Q: What are the two sequences?

A: The target is a bacterial methylated-DNA--protein-cysteine methyltransferase: MNKYTGYIKVSAGIIKIICSEEYVLSVSFSDIIKENDKGSEVLDKALKQMNEYFSGERKKFDLPLYFEGTEFQKSVWNELRKIPYGTTVSYKDIAEGINNEKAVRAVGNANNKNKIMIIVPCHRVIGKNGKLVGFAGGLDKKEFLLEHEKKFM

The starting binder is a nanobody, numbered sequentially along its chain: QVQLQESGGGLVQPGGSLTLSCAASGYTDIILIMGWFRQAPGKENEGVAAILVVTGATTYADSVKGRFTISRDNAKDTVYLRMNSLKPEDTAIYYCASSSVARGPFSNYHYWGQGTQVTVSS

In silico complex, binder last:
Amino acid sequence: MNKYTGYIKVSAGIIKIICSEEYVLSVSFSDIIKENDKGSEVLDKALKQMNEYFSGERKKFDLPLYFEGTEFQKSVWNELRKIPYGTTVSYKDIAEGINNEKAVRAVGNANNKNKIMIIVPCHRVIGKNGKLVGFAGGLDKKEFLLEHEKKFM
Amino acid sequence: QVQLQESGGGLVQPGGSLTLSCAASGYTDIILIMGWFRQAPGKENEGVAAILVVTGATTYADSVKGRFTISRDNAKDTVYLRMNSLKPEDTAIYYCASSSVARGPFSNYHYWGQGTQVTVSS
């Protein structure tokens, strides 16, 4: 499978987007840039939409995503996609939304393993007390994304 | 919005040197990459040199490698192109460009200057 990588600079750092010919595969914060002049239509679309998100012009993504994971993980990630821009929910809310309300700890684990940050809005899930817990890019990145959405709400 | 202003173009003899500068203004904190492009009469625009702002990593077109050097002064938001051993085929309008997005060193540039003429002639 051919992979295509692009980068976008935001105030909080550098975002790396990896796509196949057909799907977005990952979105993460990166300290490293390794350019090549290869692209795909999906990558160019993803870079455009991510730039629009950070300018405040875009609140929903329209991109084909590929999830690699267990059926439970996929159920969690698909439920995350329902959280509206500028809002937050609890881990318990997600567990209830996948009809498995006892699986709160496992939901948190799956949320933390989300490889397609921002587009799959794992940053919108917070602890019961409003505490920021677990985020693959670090809690400072989670705070940044939440403040970004609050600013452009 | 980012605005780019080139300067330093002119007439130079073959074998001579020239340094171009490009001052960036506006929302420069989102600049990821800056580059120089050139367009000779009747030819397509081509990438010449690029620099990643965050890392300082540089890329050059094969036709200028070893003769041209791109550098950046972060304190002044200014990029330079030092051109040595100039040849008549280097005659072109040189454009400064920048972007917040990088896929390759010469792809997807969003902001462009108006260009500065470089003429290499005896």
């Amino acid at each position: 499978m051919n992979k295509y990588t692009g980068y976008i600079k935001v105030s909080a750092g550098i975002i790396k987007i990896i796509c196949s010919e057909e799907y977005v595969l990952s979105v993460s914060f990166s300290d490293i840039i390794k350019e090549n002049d290869k692209g795909s239509e999906v990558l160019d679309k993803a870079l455009k939409q991510m730039n629009e998100y950070f300018s405040g012009e875009r609140k929903k993504f329209d991109l084909p995503l590929y999830f690699e994971g267990t059926e439970f993980q996929k159920s969690v990630w698909n439920e995350l996609r329902k959280i509206p821009y500028g809002t937050t929910v609890s881990y318990k809310d997600i567990a209830e939304g996948i009809n498995n309300e006892k699986a709160v700890r496992a939901v948190g684990n799956a949320n933390n393993k989300n490889k397609i940050m921002i587009i799959v809005p794992c940053h919108r899930v917070i602890g019961k007390n409003g505490k920021l817990v677990g985020f693959a890019g670090g809690l400072d990145k989670k705070e940044f994304l939440l403040e970004h959405e609050k600013k452009f709400m | 919005q980012v605005q780019l202003q080139e300067s330093g173009g002119g007439l130079v003899q073959p074998g001579g040197s020239l340094t171009l500068s490009c001052a960036a203004s506006g929302y420069t904190d989102i600049i990821l990459i800056m580059g120089w492009f050139r367009q000779a009469p009747g030819k397509e625009n081509e990438g010449v040199a690029a620099i990643l702002v965050v890392t300082g990593a540089t890329t050059y077109a094969d036709s200028v490698k070893g003769r041209f050097t791109i550098s950046r002064d972060n304190a002044k938001d200014t990029v330079y192109l030092r051109m040595n051993s100039l040849k008549p085929e280097d005659t072109a309008i040189y454009y400064c460009a920048s972007s917040s997005v990088a896929r390759g060193p010469f792809s997807n540039y969003h902001y462009w200057g108006q260009g500065t003429q470089v003429t290499v002639s005896s």

Q: Where do they meet?

A: The site spans a target strand running through Y7, I8 and K9, a loop from I33 to G39, and a helical face bearing L43, D44, L47 and N51. The binder's CDR3 pairs with the strand and reaches the helix, while CDR1 and CDR2 lie alongside. All structures, and all judgments of whether binding rises, falls or holds, are computed rather than measured. Each trial mutates the current lead, initially the starting binder, and is compared with it.

Q: Is it correct that S to D at position 100 is predicted to outperform the current lead?

A: Incorrect; it is predicted to underperform. The binder's S100, in CDR3, pairs backbone to backbone with the target's K9 and hydrogen-bonds to N51. With aspartate, no reliable binding arrangement emerges. A negative charge may be hard to accommodate here.

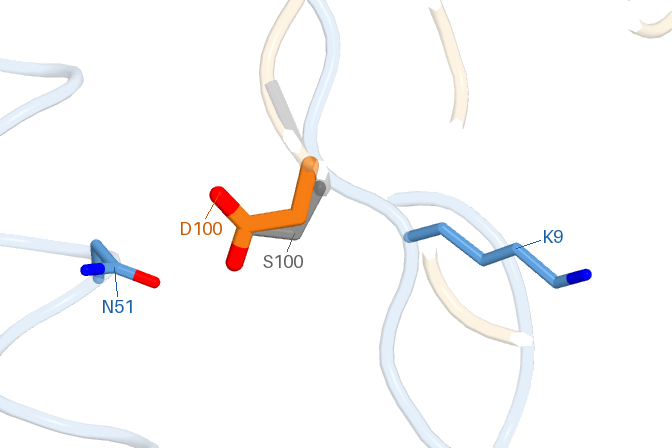
S to D at binder position 100 near the target's K9 and N51, with the old side chain gray, the new one orange and target residues blue. These views use one predicted model apiece and draw its polar contacts as dashes; the discussion ignores those that don't recur across predictions.

Q: Give a verdict on R to K at position 103: tighter, looser or the same?

A: Looser, by prediction. R103 in the binder's CDR3 rests against the target's G39 and L43 and forms a salt bridge with D44. Lysine keeps the charge, yet its complex cannot be placed with confidence. Arginine's longer reach and broad, hydrogen-bonding tip may matter too.

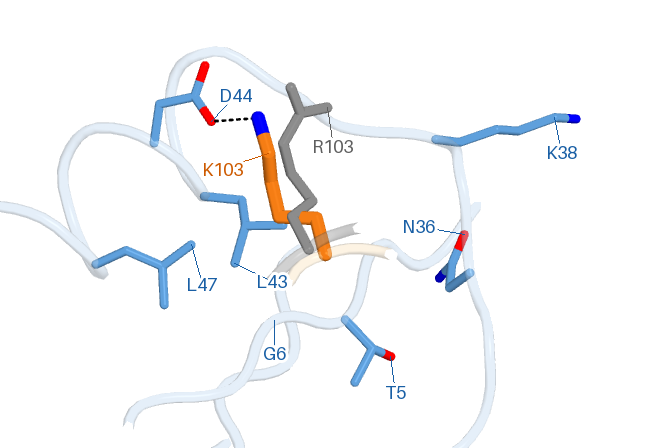
R to K at binder position 103, with target residues including L43, D44 and L47.

Q: What would you expect S to W at position 100 to do to binding?

A: Probably weaken it. Serine's bonds to the target's K9 and N51 give way to an uncertain model of the complex. A large indole ring plausibly crowds the place where strand and helix meet.

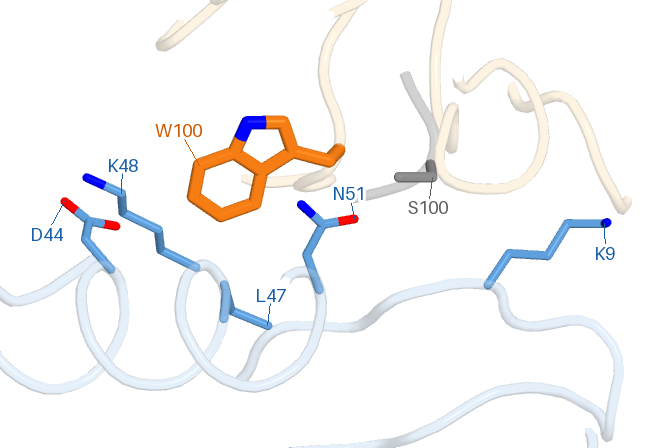
S to W at binder position 100, with the target's K9, L47, K48 and N51.

Q: Is L to T at position 32 an upgrade?

A: No, it's a predicted downgrade. The binder's L32, in CDR1, lies against the target's Y7 and K9. The threonine variant finds no dependable placement, perhaps because a shorter, more polar side chain covers that surface poorly.

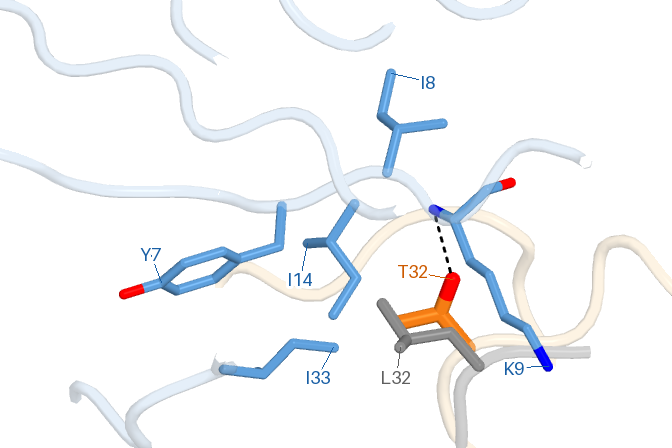
L to T at binder position 32, beside the target's Y7, K9 and I33.

Q: With A to Y at position 102, would binding suffer?

A: No, predicted binding improves greatly, and this becomes the current lead. The binder's A102, in CDR3, offers only a backbone pairing with the target's Y7. Tyrosine keeps that, packs against Y7, I33 and E35, and hydrogen-bonds to the backbone of N36. Nearby, the backbone of the binder's R103 gains a bond to the target's N36, and the binder's P105 settles against the target's D37. The ring seems to bridge strand and loop, with its hydroxyl well suited to anchoring the far end.

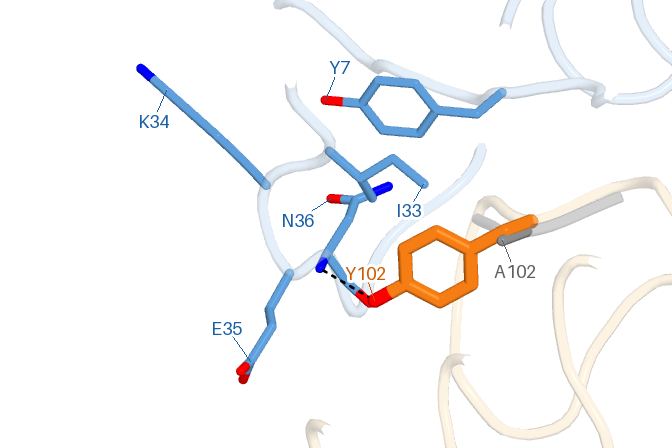
A to Y at binder position 102, among the target's Y7, I33, E35 and N36.

Q: Is it correct that G to M at position 104 is expected to beat the current lead?

A: Incorrect; it is expected to fall short. G104 in the binder's CDR3 only grazes the target's N36 and D37. Methionine reaches D37 and K38, but the binder's P105 loses its contact with D37. Glycine's flexibility may help this turn fit, and the charged surface offers methionine little.

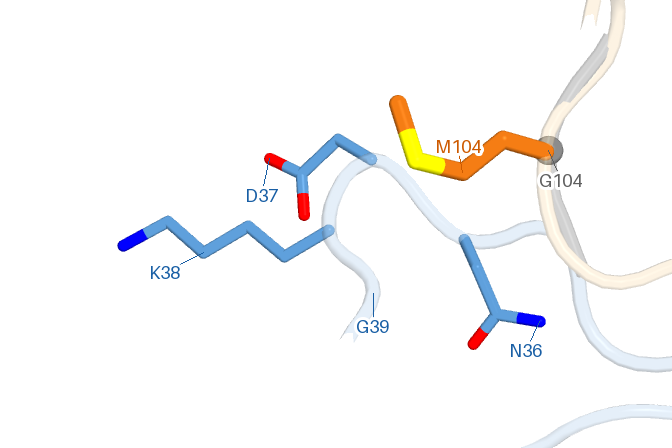
G to M at binder position 104, next to the target loop from N36 to G39.

Q: Your verdict on D to L at position 29?

A: About the same predicted binding, so the current lead stays. D29 in the binder's CDR1 bonds through its backbone to the target's K9, whereas leucine makes no lasting contact. That bond appears dispensable.

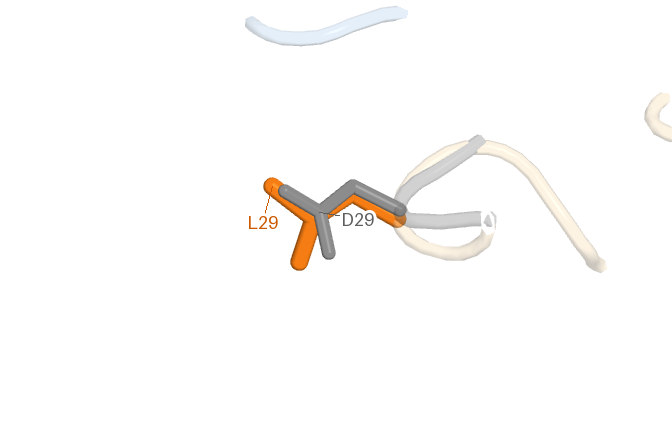
D to L at binder position 29, with no target residue close enough to be drawn.

Q: What do you expect from Y to L at position 102?

A: Probably much weaker binding. Leucine retains the backbone pairing and packing with the target's Y7, but loses I33, E35 and N36. The binder's L32 also leaves the target's I33, and R103 loses its bond to N36. A new hydrogen bond from the binder's T59 to the target's E35 does not compensate. Hydrophobicity alone seems insufficient to bridge to the loop.

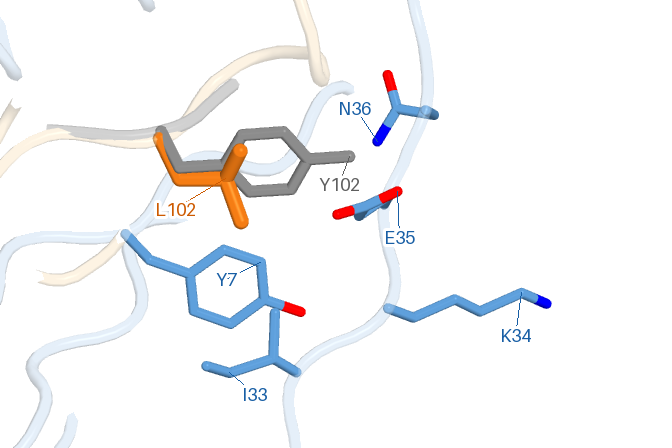
Y to L at binder position 102, with the target's Y7 and residues I33 to N36.

Q: Is L to I at position 32 an upgrade?

A: Yes, it's a predicted upgrade, and it joins Y102 in the current lead. Leucine here touches the target's Y7, I8, K9 and I33; isoleucine touches the same set except I8. The contacts don't explain the gain, though isoleucine's different branching may fit more comfortably.

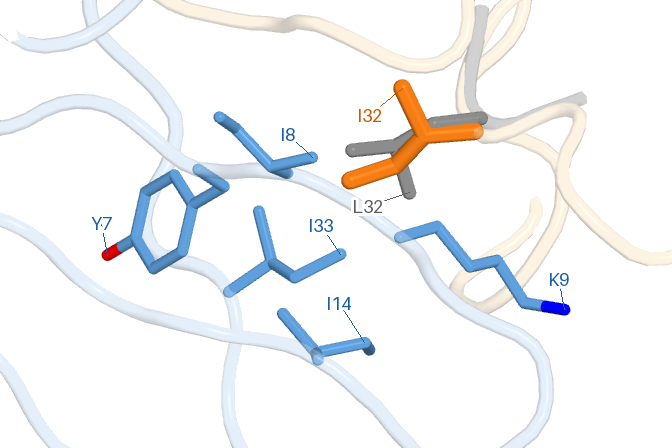
L to I at binder position 32, near the target's Y7, I8, K9 and I33.

Q: Would binding suffer from N to M at position 108?

A: No, it is computed to improve, and the mutation is carried forward. The binder's N108, in CDR3, scarcely reaches the target's D44. Methionine instead packs against L47, which suggests that a flexible, nonpolar chain suits this hydrophobic part of the helix.

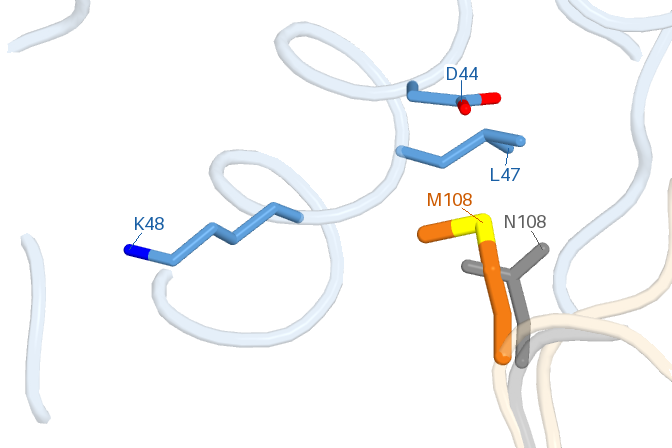
N to M at binder position 108, facing the target's D44, L47 and K48.

Q: Is it correct that Y to T at position 102 outperforms the current lead in the predictions?

A: Incorrect; it is predicted to underperform badly. Threonine keeps both contacts with the target's Y7 and hydrogen-bonds to E35, but gives up the packing on I33 and E35 and the bond to N36. The binder's R103 loses its N36 bond too, and contacts from CDR1 and CDR2 reshuffle. A hydroxyl on so short a side chain apparently cannot stand in for tyrosine's.

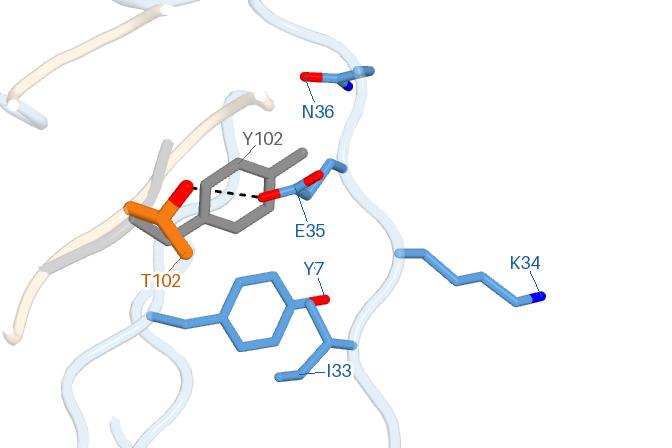
Y to T at binder position 102, alongside the target's Y7, I33, E35 and N36.

Q: Tighter, looser or the same for R to F at position 103?

A: Far looser, as modelled. Phenylalanine preserves arginine's backbone bond to the target's N36 and its packing on G39, L43 and L47. Only the salt bridge with D44 disappears, which points to that pairing as important. Taken with the lysine trial, it suggests that both charge and shape count.

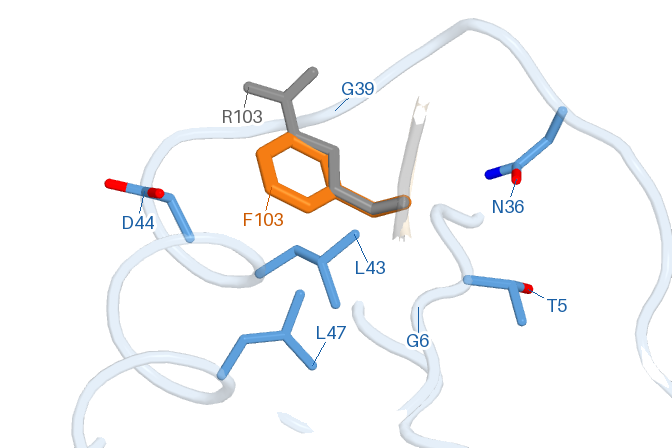
R to F at binder position 103, with the target's N36, G39, L43, D44 and L47.

Q: What would Y to W at position 102 do to the strength of binding?

A: Probably weaken it. Tryptophan keeps the backbone pairing with the target's Y7, packs on Y7, I33 and E35, and adds K34. However, neither it nor the binder's R103 now bonds to the target's N36. The loss is smaller than with leucine or threonine, so aromatic packing seems to supply part of tyrosine's benefit and hydrogen bonding the remainder.

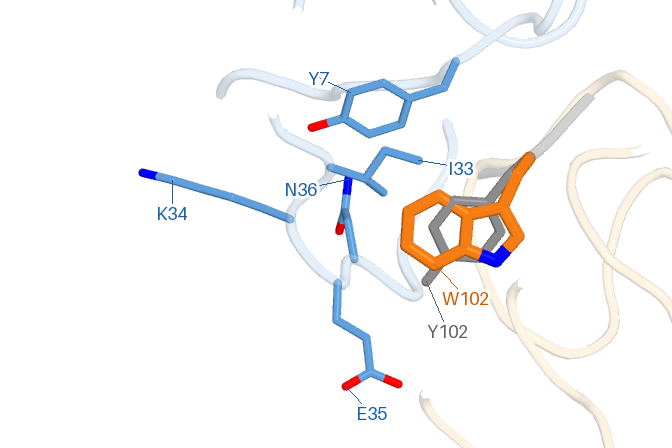
Y to W at binder position 102, with the target's Y7, I33, K34, E35 and N36.

Q: Is S to N at position 100 an upgrade?

A: No, the prediction is a sideways move, and serine stays. Asparagine keeps the bonds to the target's K9 and N51, although the binder's V101 loses contact with the target's I8 and N51. Given the aspartate and tryptophan trials, this position seems to favor small, uncharged polar residues.

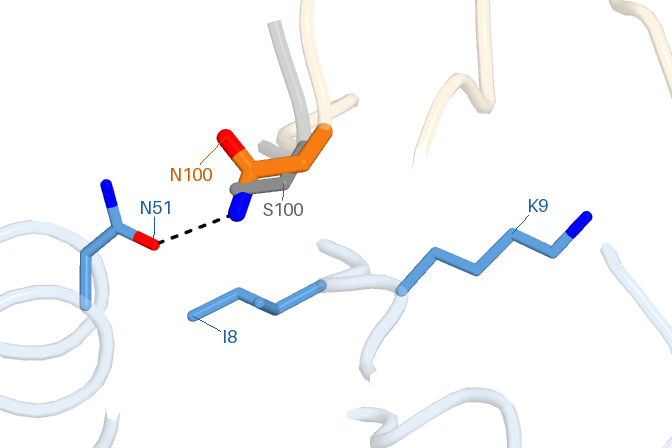
S to N at binder position 100, near the target's I8, K9 and N51.

Q: Would binding suffer with Y to E at position 102?

A: Yes, it is predicted to suffer greatly. Glutamate pairs with the backbone of the target's Y7 and hydrogen-bonds to N36, but all the ring's packing is gone. So are the binder's R103 bond to the target's N36 and its P105 contact with D37. Reaching N36 is apparently not enough, and the target's acidic E35 may repel the new charge.

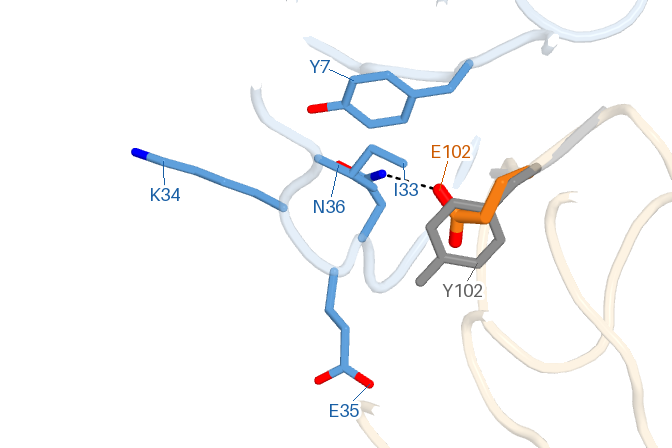
Y to E at binder position 102, beside the target's Y7, I33, E35 and N36.

Q: Is it correct that D to N at position 29 is expected to outperform the current lead?

A: Incorrect; predicted performance is on par, and aspartate stays. Both residues bond through their backbone to the target's K9. As with leucine, removing the charge makes little difference, so this side chain probably contributes little.

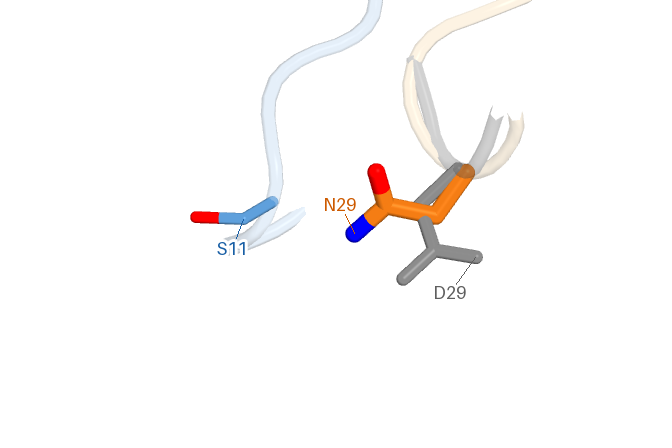
D to N at binder position 29, near the target's S11.

Q: And your verdict on I to G at position 32?

A: Much looser, by prediction. In the current lead, isoleucine sits against the target's K9 and I33, while glycine only brushes K9. The binder's L52 picks up contact with the target's I33 without making good the loss. As the threonine trial also suggests, this spot seems to need nonpolar bulk.

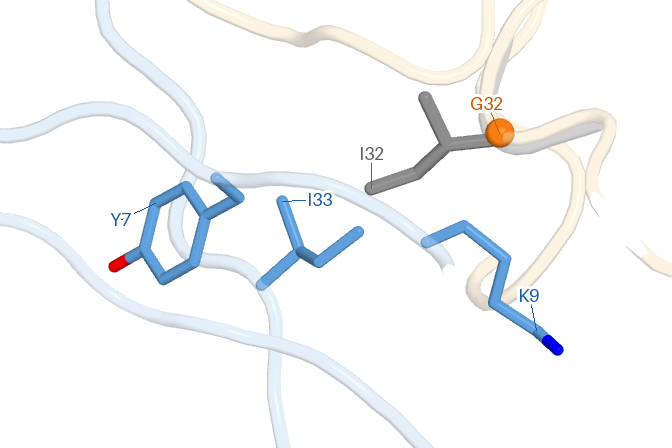
I to G at binder position 32, with the target's Y7, K9 and I33.

Q: Which design comes out best overall?

A: The one combining A to Y at position 102, L to I at position 32 and N to M at position 108. Its interface is confidently modelled, and it is predicted to bind far better than the starting binder.

Its sequence is: QVQLQESGGGLVQPGGSLTLSCAASGYTDIIIIMGWFRQAPGKENEGVAAILVVTGATTYADSVKGRFTISRDNAKDTVYLRMNSLKPEDTAIYYCASSSVYRGPFSMYHYWGQGTQVTVSS

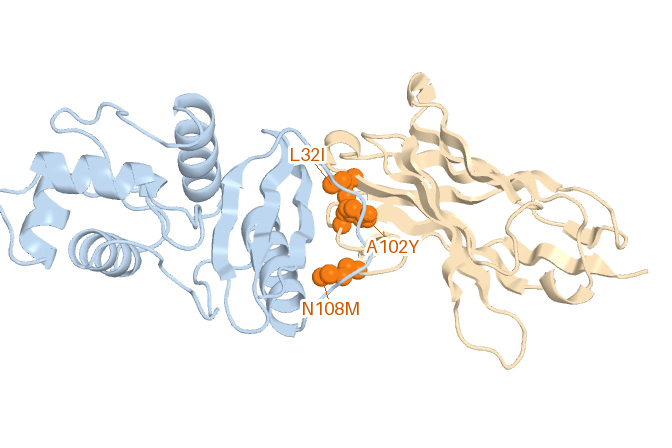
The whole final complex, with the target pale blue, the binder pale orange and the side chains that differ from the start as orange spheres.

Q: What does this target want from a binder?

A: The predictions favor a CDR3 that pairs with the backbone of the target's Y7 and K9 while gripping the loop and helix on either side. Tyrosine at binder position 102 brings the largest gain, combining aromatic packing with a bond to the target's N36. Binder position 103 favors arginine, paired with the target's D44, and position 100 a small, neutral polar residue facing the target's N51. Nonpolar side chains complete the interface: the binder's I32 against the target's K9 and I33, and its M108 against L47. Binder position 29 tolerates both changes tried.

In the binder, the predictions argue against aspartate or a bulky ring at 100, lysine or phenylalanine at 103, methionine in place of G104, a smaller residue at 32, and every tested replacement for Y102.